The starting design is a 112-residue nanobody modelled against the YfbR-like 5'-deoxynucleotidase of Pasteurella multocida.

Target sequence: MAIYLTHSNRVINFQEPEKSDIHIDDIVHHLSMIPRFGGKLDRHYSVLDHSVYVGMIAKTFLKADDETAFAALMHDAQEAFLGDIPSRLKSLLPDYKAIEKSFEKVIQEKFNISMSETIKTFVKCADLLALKAEKEAFINTPID

Starting nanobody sequence: EVQLVESGGGLVQAGGSLRLSCVASGIGARLDFMAWYRQPPGNERDWVATIKDGVTLYADSVKGRFTVSRDNAKNTLYLQMNSLEPEDTATYYCWDVYRKIWGQGTLVTVSS

Folding the sequences together gives this model.
Amino acid sequence: MAIYLTHSNRVINFQEPEKSDIHIDDIVHHLSMIPRFGGKLDRHYSVLDHSVYVGMIAKTFLKADDETAFAALMHDAQEAFLGDIPSRLKSLLPDYKAIEKSFEKVIQEKFNISMSETIKTFVKCADLLALKAEKEAFINTPID
Amino acid sequence: EVQLVESGGGLVQAGGSLRLSCVASGIGARLDFMAWYRQPPGNERDWVATIKDGVTLYADSVKGRFTVSRDNAKNTLYLQMNSLEPEDTATYYCWDVYRKIWGQGTLVTVSS
């Protein structure tokens, strides 16, 4: 049985996520407790911190409208339930990626997030800018 | 109204170079937030590069080989493509992100 209890004791079925089971209070709480970079940093920096930073870059630097900035803020929301898996590891796990896409779709439907080419461009750019800054600020390795 | 026209595409041997141009025209034309996309034959458009206020970003597949730049005096965006591979074969489009305008595209064919 592929069932998960959220922080608020709501039931998530990993095989069949429903928008009625997904709530913003769980997303915010869960993301605040998930460390970026798999926990290798010397300090706590959460997926929530990253998400807020991506939203801020979209809004303030890229001059995104509110809809687009919200899409940027929410772009990793599925990780609240699925964890923050490195992208190279995800590429080896097609079943995980399929589940991730189903959660992304349900979250987008729940919160009325459109992923037009324009919004995708803003989100991608904001995410890459955040990643660059995070690597420079928190990681003692060269940026690739 | 703003229009974008790409040029500089053509047939090139693997390992070769091309420079694409995207000329913006019309009232309100500015190169403030621009991107390059490409559409390989039979595939969807893929992001290639972005330029915003001097900040440049590249897809991993082209990083180190492609360079985006602009000449504001000529209202022209450039994509310098070096070390071209057959997998770079596509129709290349410039995209004005704020004004949501695509150019008509320029075909690049890289032969092995």
């Amino acid at each position: 049985m592929a069932i998960y209890l959220t922080h608020s004791n709501r039931v998530i079925n990993f095989q069949e996520p429903e928008k009625s089971d997904i709530h913003i209070d769980d997303i915010v709480h869960h993301l605040s407790m998930i460390p970026r970079f798999g926990g290798k940093l010397d300090r706590h920096y959460s997926v929530l911190d990253h998400s807020v930073y991506v939203g801020m870059i979209a809004k303030t630097f890229l001059k995104a409208d509110d809809e687009t900035a919200f899409a940027a803020l929410m772009h990793d929301a599925q990780e609240a339930f699925l964890g923050d898996i490195p992208s190279r590891l995800k590429s080896l796990l097609p079943d995980y990626k399929a589940i991730e896409k189903s959660f992304e779709k349900v979250i987008q439907e729940k919160f009325n997030i459109s992923m037009s080419e324009t919004i995708k461009t803003f989100v991608k750019c904001a995410d890459l800018l955040a990643l660059k800054a995070e690597k420079e600020a928190f990681i003692n390795t060269p940026i690739d | 109204e703003v229009q974008l026209v790409e040029s500089g595409g053509g047939l090139v041997q693997a390992g070769g170079s091309l420079r694409l141009s995207c000329v913006a025209s019309g009232i309100g034309a500015r190169l403030d937030f621009m991107a390059w996309y490409r559409q390989p034959p039979g595939n969807e458009r893929d992001w290639v590069a972005t330029i915003k206020d001097g900040v440049t970003l590249y897809a991993d597949s082209v990083k180190g080989r492609f360079t985006v730049s602009r000449d504001n005096a000529k209202n022209t965006l450039y994509l310098q493509m070096n070390s071209l591979e057959p997998e770079d074969t596509a129709t290349y489009y410039c995209w004005d992100v704020y004004r949501k305008i695509w150019g008509q595209g320029t075909l690049v064919t890289v032969s092995s």

Residues are numbered sequentially along each chain, without an antibody numbering scheme. Every structure and outcome here comes from computational prediction, with nothing measured in the laboratory.

The nanobody lies along the target helix that runs from Glu117 to Leu129 and reaches a neighbouring patch formed by Phe61, Leu62 and the loop residue Lys63. Its CDR3 covers the target's Thr118, Thr121 and Phe122, while CDR2 meets Cys125, Leu128 and Leu129. All three CDRs touch Leu62. From the nanobody's framework, Tyr37 hydrogen-bonds to Thr121, and Trp47 rests on Lys124 and Leu128.

The first variant combines V55I and Y98P. The nanobody's Val55, in CDR2, grazes the target's Phe61 and Leu129. Its Tyr98, in CDR3, lies against Leu62, Lys63 and Phe122 and hydrogen-bonds to the Leu62 backbone. The variant is predicted to bind worse, and no reliable pose emerges. Proline cannot donate that bond and restricts the loop, which is a plausible cause, although Ile55 may contribute.

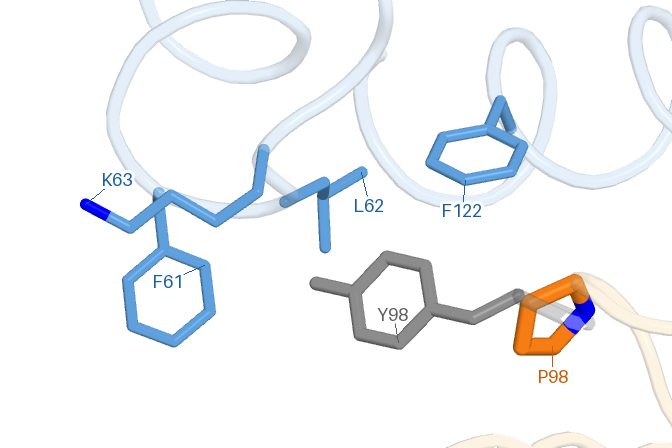
Y98P beside the target's Phe61, Leu62, Lys63 and Phe122, with the old side chain gray, the new one orange and target residues blue. In every panel, a dashed line is a polar contact in that particular model; some don't hold up in repeat predictions, and the text doesn't count them.

V55L and Y98R change the same valine at the margin and the same hydrogen-bonding tyrosine. This pair ranks far lower than the starting design, again without a dependable pose. Arginine would replace a flat ring with a flexible, positive side chain near the target's Lys63, but its effect cannot be separated from that of Leu55.

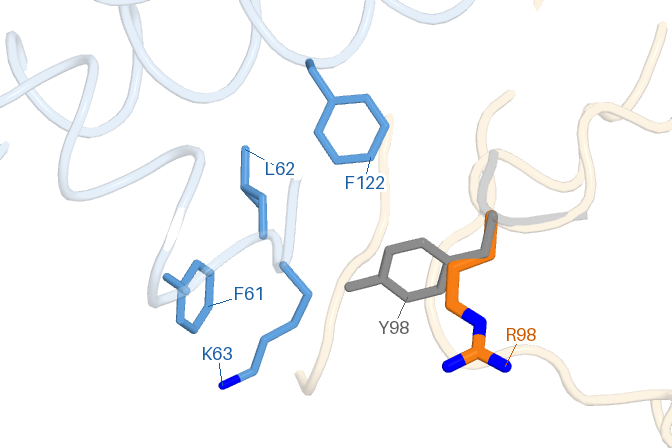
Y98R laid onto the earlier design's pose, near the target's Phe61, Leu62, Lys63 and Phe122.

K100L replaces a CDR3 lysine that leans on the target's Thr118. The modelled interaction gets much weaker, and the nanobody's placement becomes uncertain. Leucine keeps a hydrocarbon surface but gives up reach and charge, so this position may need more than simple packing.

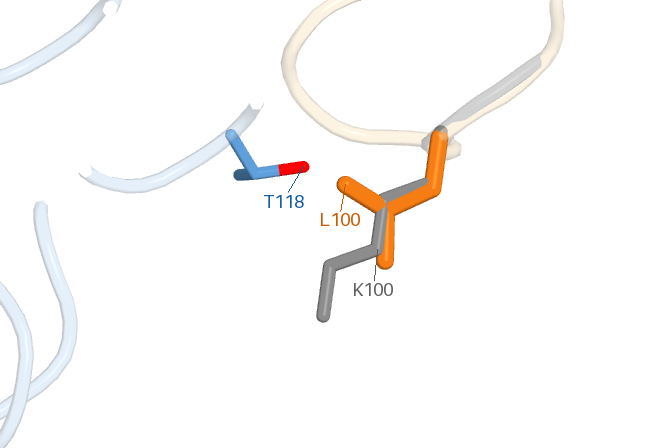
K100L laid onto the earlier design's pose, next to the target's Thr118.

L57Y alters the CDR2 leucine that sits against the target's Cys125, Leu128 and Leu129. It underperforms badly in silico and yields no trustworthy pose. A compact aliphatic side chain suits this nonpolar stretch of helix, and tyrosine's rigid ring and hydroxyl are probably hard to accommodate.

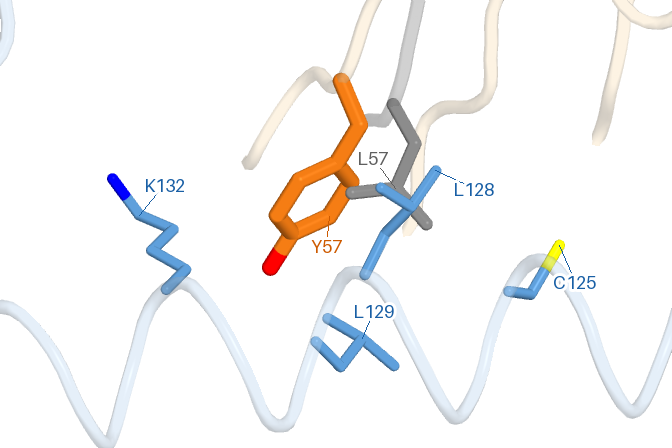
L57Y with the target's Cys125, Leu128, Leu129 and Lys132.

V97L lengthens a CDR3 side chain that contacts the target's Thr121 and Phe122. The variant comes out ahead in the prediction and becomes the best design so far. Leu97 keeps those contacts and also reaches Thr118, suggesting that the extra carbon fills space that valine leaves open.

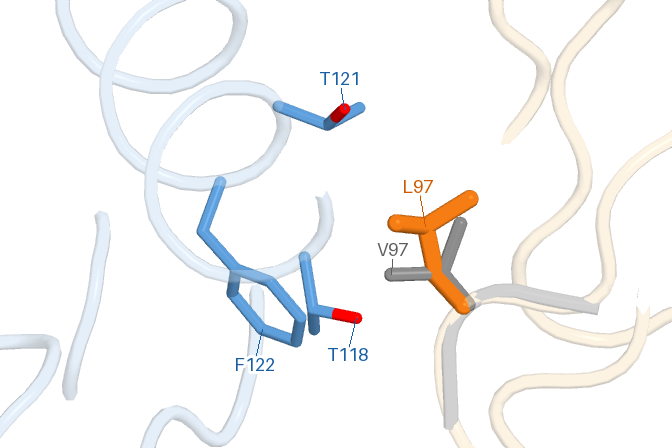
V97L with the target's Thr118, Thr121 and Phe122.

With Leu97 in place, K100Y puts an aromatic ring where the nanobody's lysine meets the target's Thr118. It is predicted to bind far worse, with no convincing pose. Leucine and tyrosine both remove a flexible, positively charged side chain, so one of those properties probably matters, although the Thr118 contact alone does not explain losses this large.

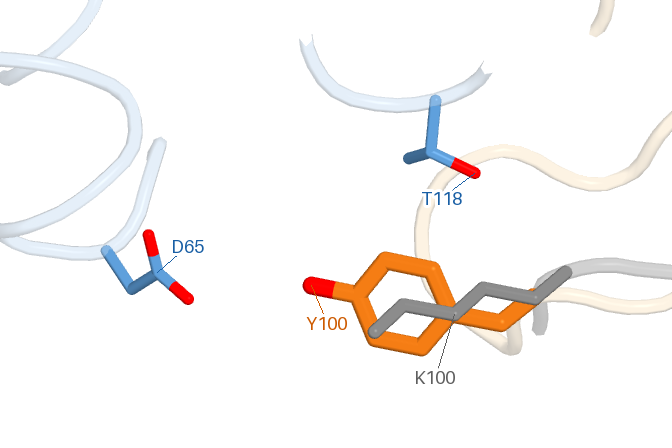
K100Y near the target's Asp65 and Thr118.

W95N exchanges a bulky tryptophan at the base of CDR3, also touching the target's Thr118, for a small polar residue. The modelled interaction gets much stronger, making this the best design so far. Asn95 has no persistent contact with the target, and the nanobody's Phe33 loses Cys125. The gains are in the framework: Arg45 forms a salt bridge with the target's Glu117, Tyr37 also meets Glu117, and Trp47 reaches Thr121. The tryptophan may have been holding this face away from the helix, which would explain why giving up its contact helps.

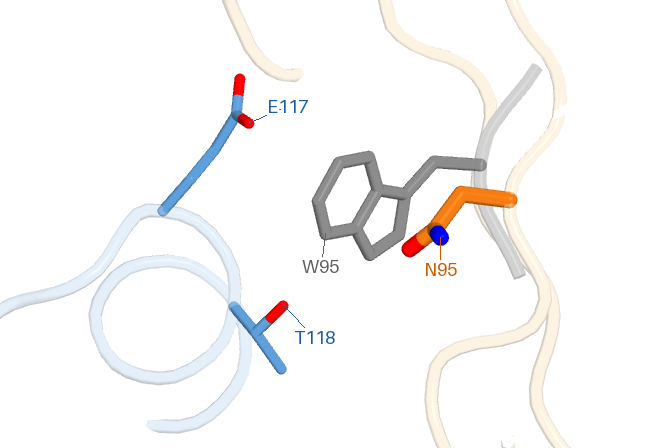
W95N with the target's Glu117 and Thr118.

The next variant adds F33Q and Y58S to the design carrying Asn95 and Leu97. Phe33, in CDR1, nestles against the target's Leu62 and Phe122, while Tyr58, in CDR2, only brushes Leu128. The pair falls far behind in the prediction. Ser58 still brushes Leu128, but Gln33 makes no lasting contact. Tyr37 also loses the target's Glu117, and Leu97 loses Thr121. A polar amide probably suits the hydrophobic patch poorly, though the serine may share responsibility.

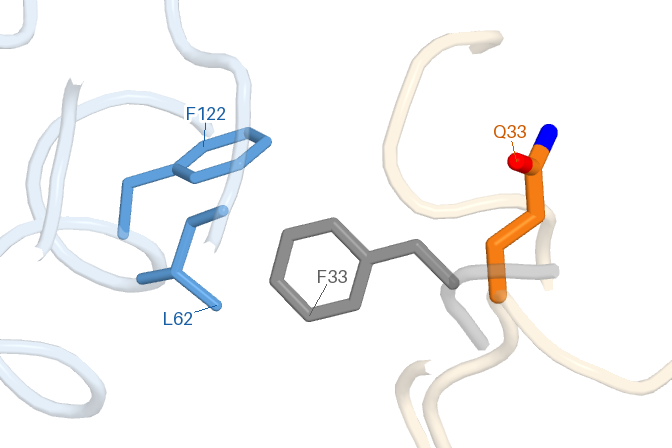
F33Q with the target's Leu62 and Phe122.

F33W enlarges the same ring that lies on the target's Leu62 and Phe122. It ranks far lower than the best design so far, even though Trp33 retains both contacts and adds Cys125. The contacts do not account for this result. One possibility is that the larger ring crowds the interface and disturbs the fit around it.

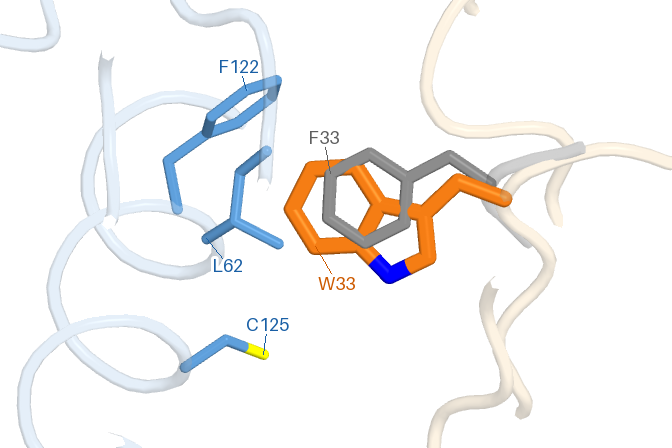
F33W with the target's Leu62, Phe122 and Cys125.

R30S and F33L both fall in CDR1, where Arg30 has no steady partner on the target and Phe33 touches Leu62 and Phe122. This variant outperforms the best design so far in silico and takes its place. Ser30 likewise makes no steady contact, and Leu33 touches only Phe122. A smaller hydrophobic residue at 33 may fit more comfortably, in keeping with the glutamine and tryptophan results. Removing the arginine could also matter, so both substitutions are carried forward with the credit unresolved.

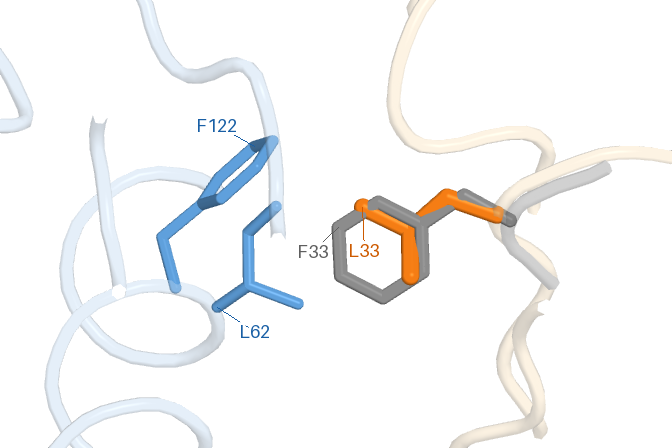
F33L with the target's Leu62 and Phe122.

L57H revisits the CDR2 leucine, which now rests on the target's Cys125 and Leu129. Predicted binding is much worse, and the complex has no well-defined arrangement. Histidine is smaller than tyrosine but is also flat and partly polar, which strengthens the inference that this surface favors an aliphatic partner.

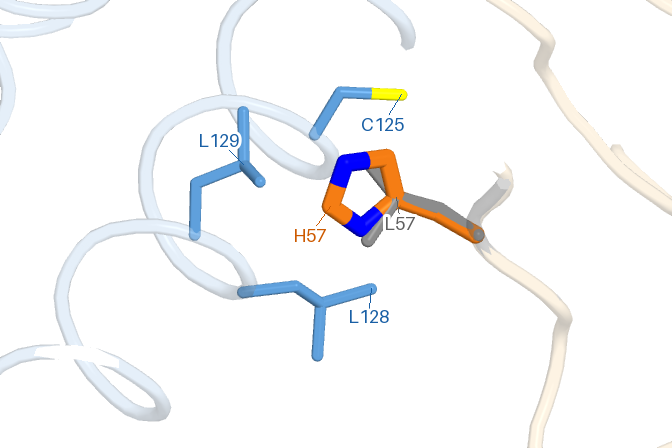
L57H laid onto the earlier design's pose, near the target's Cys125, Leu128 and Leu129.

T50I changes a CDR2 threonine that contacts the target's Cys125. The variant ranks far lower and cannot be placed reliably. Isoleucine keeps threonine's branching but replaces its hydroxyl with a larger nonpolar group. Space may be too tight here, or the hydroxyl may help support the nanobody's own structure.

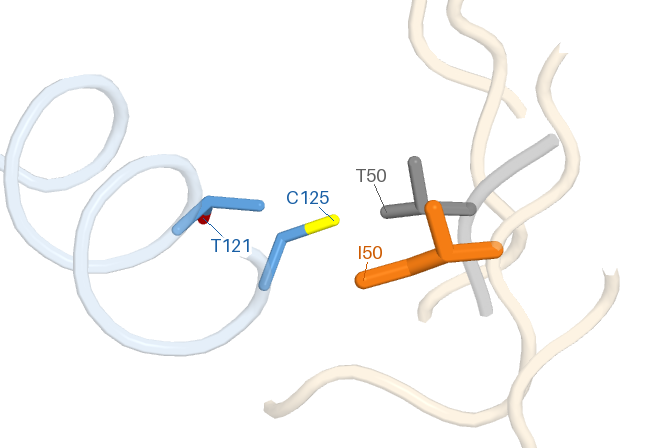
T50I with the target's Thr121 and Cys125.

L97Y further enlarges the CDR3 residue that at this stage lies on the target's Thr121 and Phe122. The modelled interaction weakens sharply, leaving no credible pose. Since leucine improves on valine, the site appears to have room for a modest aliphatic extension but not for a long ring ending in a hydroxyl.

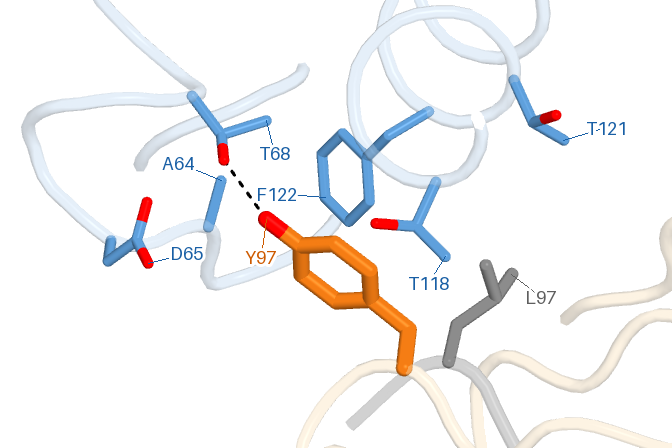
L97Y among the target's Ala64, Asp65, Thr68, Thr118, Thr121 and Phe122.

L33F restores phenylalanine where the nanobody's leucine touches the target's Phe122. It is paired with Y98F, which removes the hydroxyl from the tyrosine that hydrogen-bonds to the Leu62 backbone. Together they underperform by a wide margin in silico. Phe33 regains Leu62, and Phe98 stays on Leu62 and Lys63 but loses both the hydrogen bond and Phe122. The framework's Trp102 also loses its contact with the target's Glu117. The missing bond is a likely cause, although the extra bulk at 33 may count too.

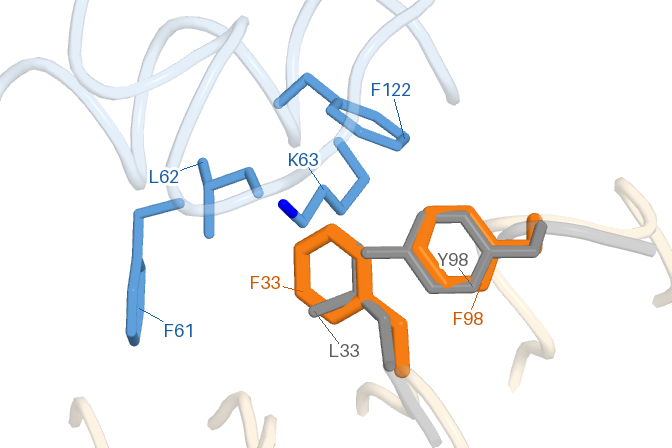
Y98F and L33F with the target's Phe61, Leu62, Lys63 and Phe122.

K52R and Y98D change two nanobody residues that share the target's Leu62. Lys52, in CDR2, also lies along Phe61, while Tyr98 also covers Lys63 and Phe122. The variant is predicted to bind far worse, and its pose is unresolved. Aspartate is short and charged, so it probably cannot replace the ring's packing or donate its hydrogen bond. The broader tip of Arg52 could be a further obstacle.

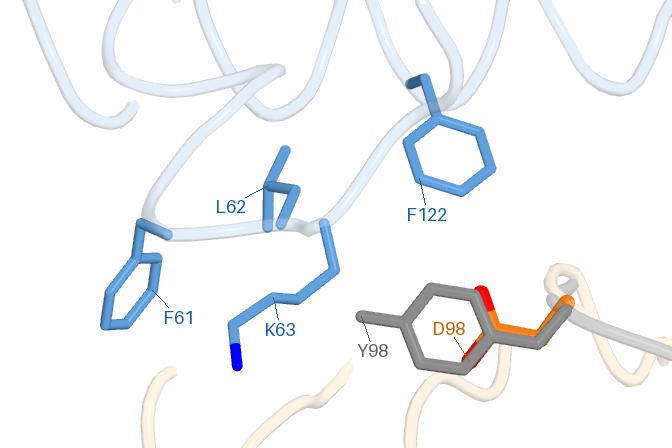
Y98D with the target's Phe61, Leu62, Lys63 and Phe122.

D53T replaces a CDR2 aspartate that only skims the target's Phe61. It comes out behind in the prediction, and Thr53 has no stable contact with the target. So faint a contact explains little. Aspartate often stabilizes tight turns, and a branched threonine may alter the shape of this loop.

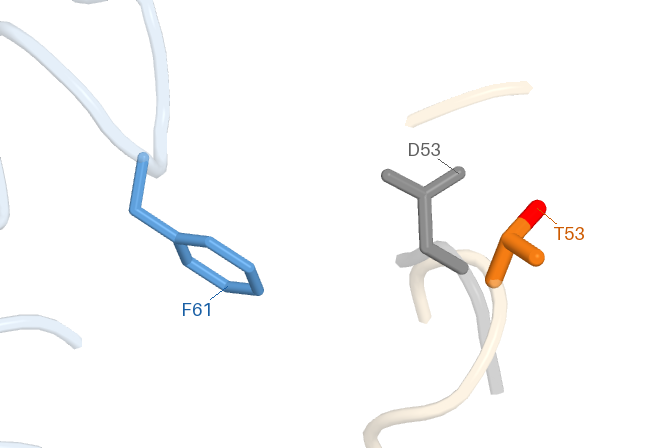
D53T next to the target's Phe61.

L57Y and L97I change the nanobody leucines that rest, respectively, on the target's Cys125 and Leu129 and on its Thr121 and Phe122. The combination ranks far lower, with no secure pose. Tyr57 causes a large drop by itself in an earlier variant and could be sufficient here, so little can be concluded about Ile97.

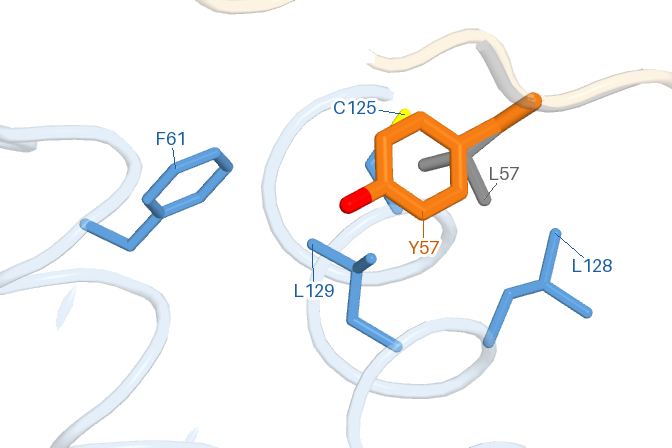
L57Y laid onto the earlier design's pose, near the target's Phe61, Cys125, Leu128 and Leu129.

The best design overall carries R30S, F33L, W95N and V97L. It is predicted to bind far better than the starting nanobody, and its interface is modelled with confidence.

Final nanobody sequence: EVQLVESGGGLVQAGGSLRLSCVASGIGASLDLMAWYRQPPGNERDWVATIKDGVTLYADSVKGRFTVSRDNAKNTLYLQMNSLEPEDTATYYCNDLYRKIWGQGTLVTVSS

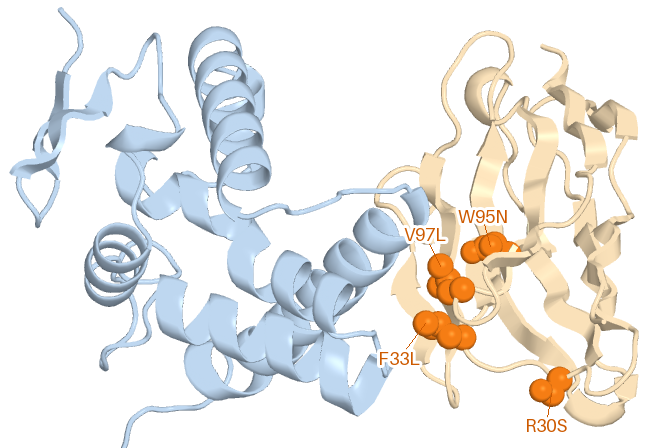
The whole final complex, with the target pale blue, the nanobody pale orange and side chains that differ from the start shown as orange spheres.

Against this target, the predictions favor moderately sized aliphatic side chains along the helix: leucine at nanobody position 57 for the target's Cys125 and Leu129, and at 97 for Thr121 and Phe122. Leucine at 33 also meets Phe122, although its benefit is seen only together with Ser30. At 98 they favor tyrosine, which combines ring packing with a hydrogen bond to the Leu62 backbone, with the caveat that every replacement there comes with a second substitution.

The framework carries much of the remaining interface. A small residue at 95, here asparagine, appears to let Arg45 pair with the target's Glu117. Tyr37 and Trp102 lie against that same glutamate, Tyr37 hydrogen-bonds to Thr121, and Trp47 spans the helix from Thr121 to Leu128. The predictions also favor keeping the nanobody's Thr50, Asp53 and Lys100, and give no reason to change Lys52 or Val55 beside the target's Phe61. They disfavor tryptophan at 33 or 95, polar rings at 57 or 97, isoleucine at 50, and leucine or tyrosine at 100. On this surface, a side chain that touches more of the target can still lower predicted binding.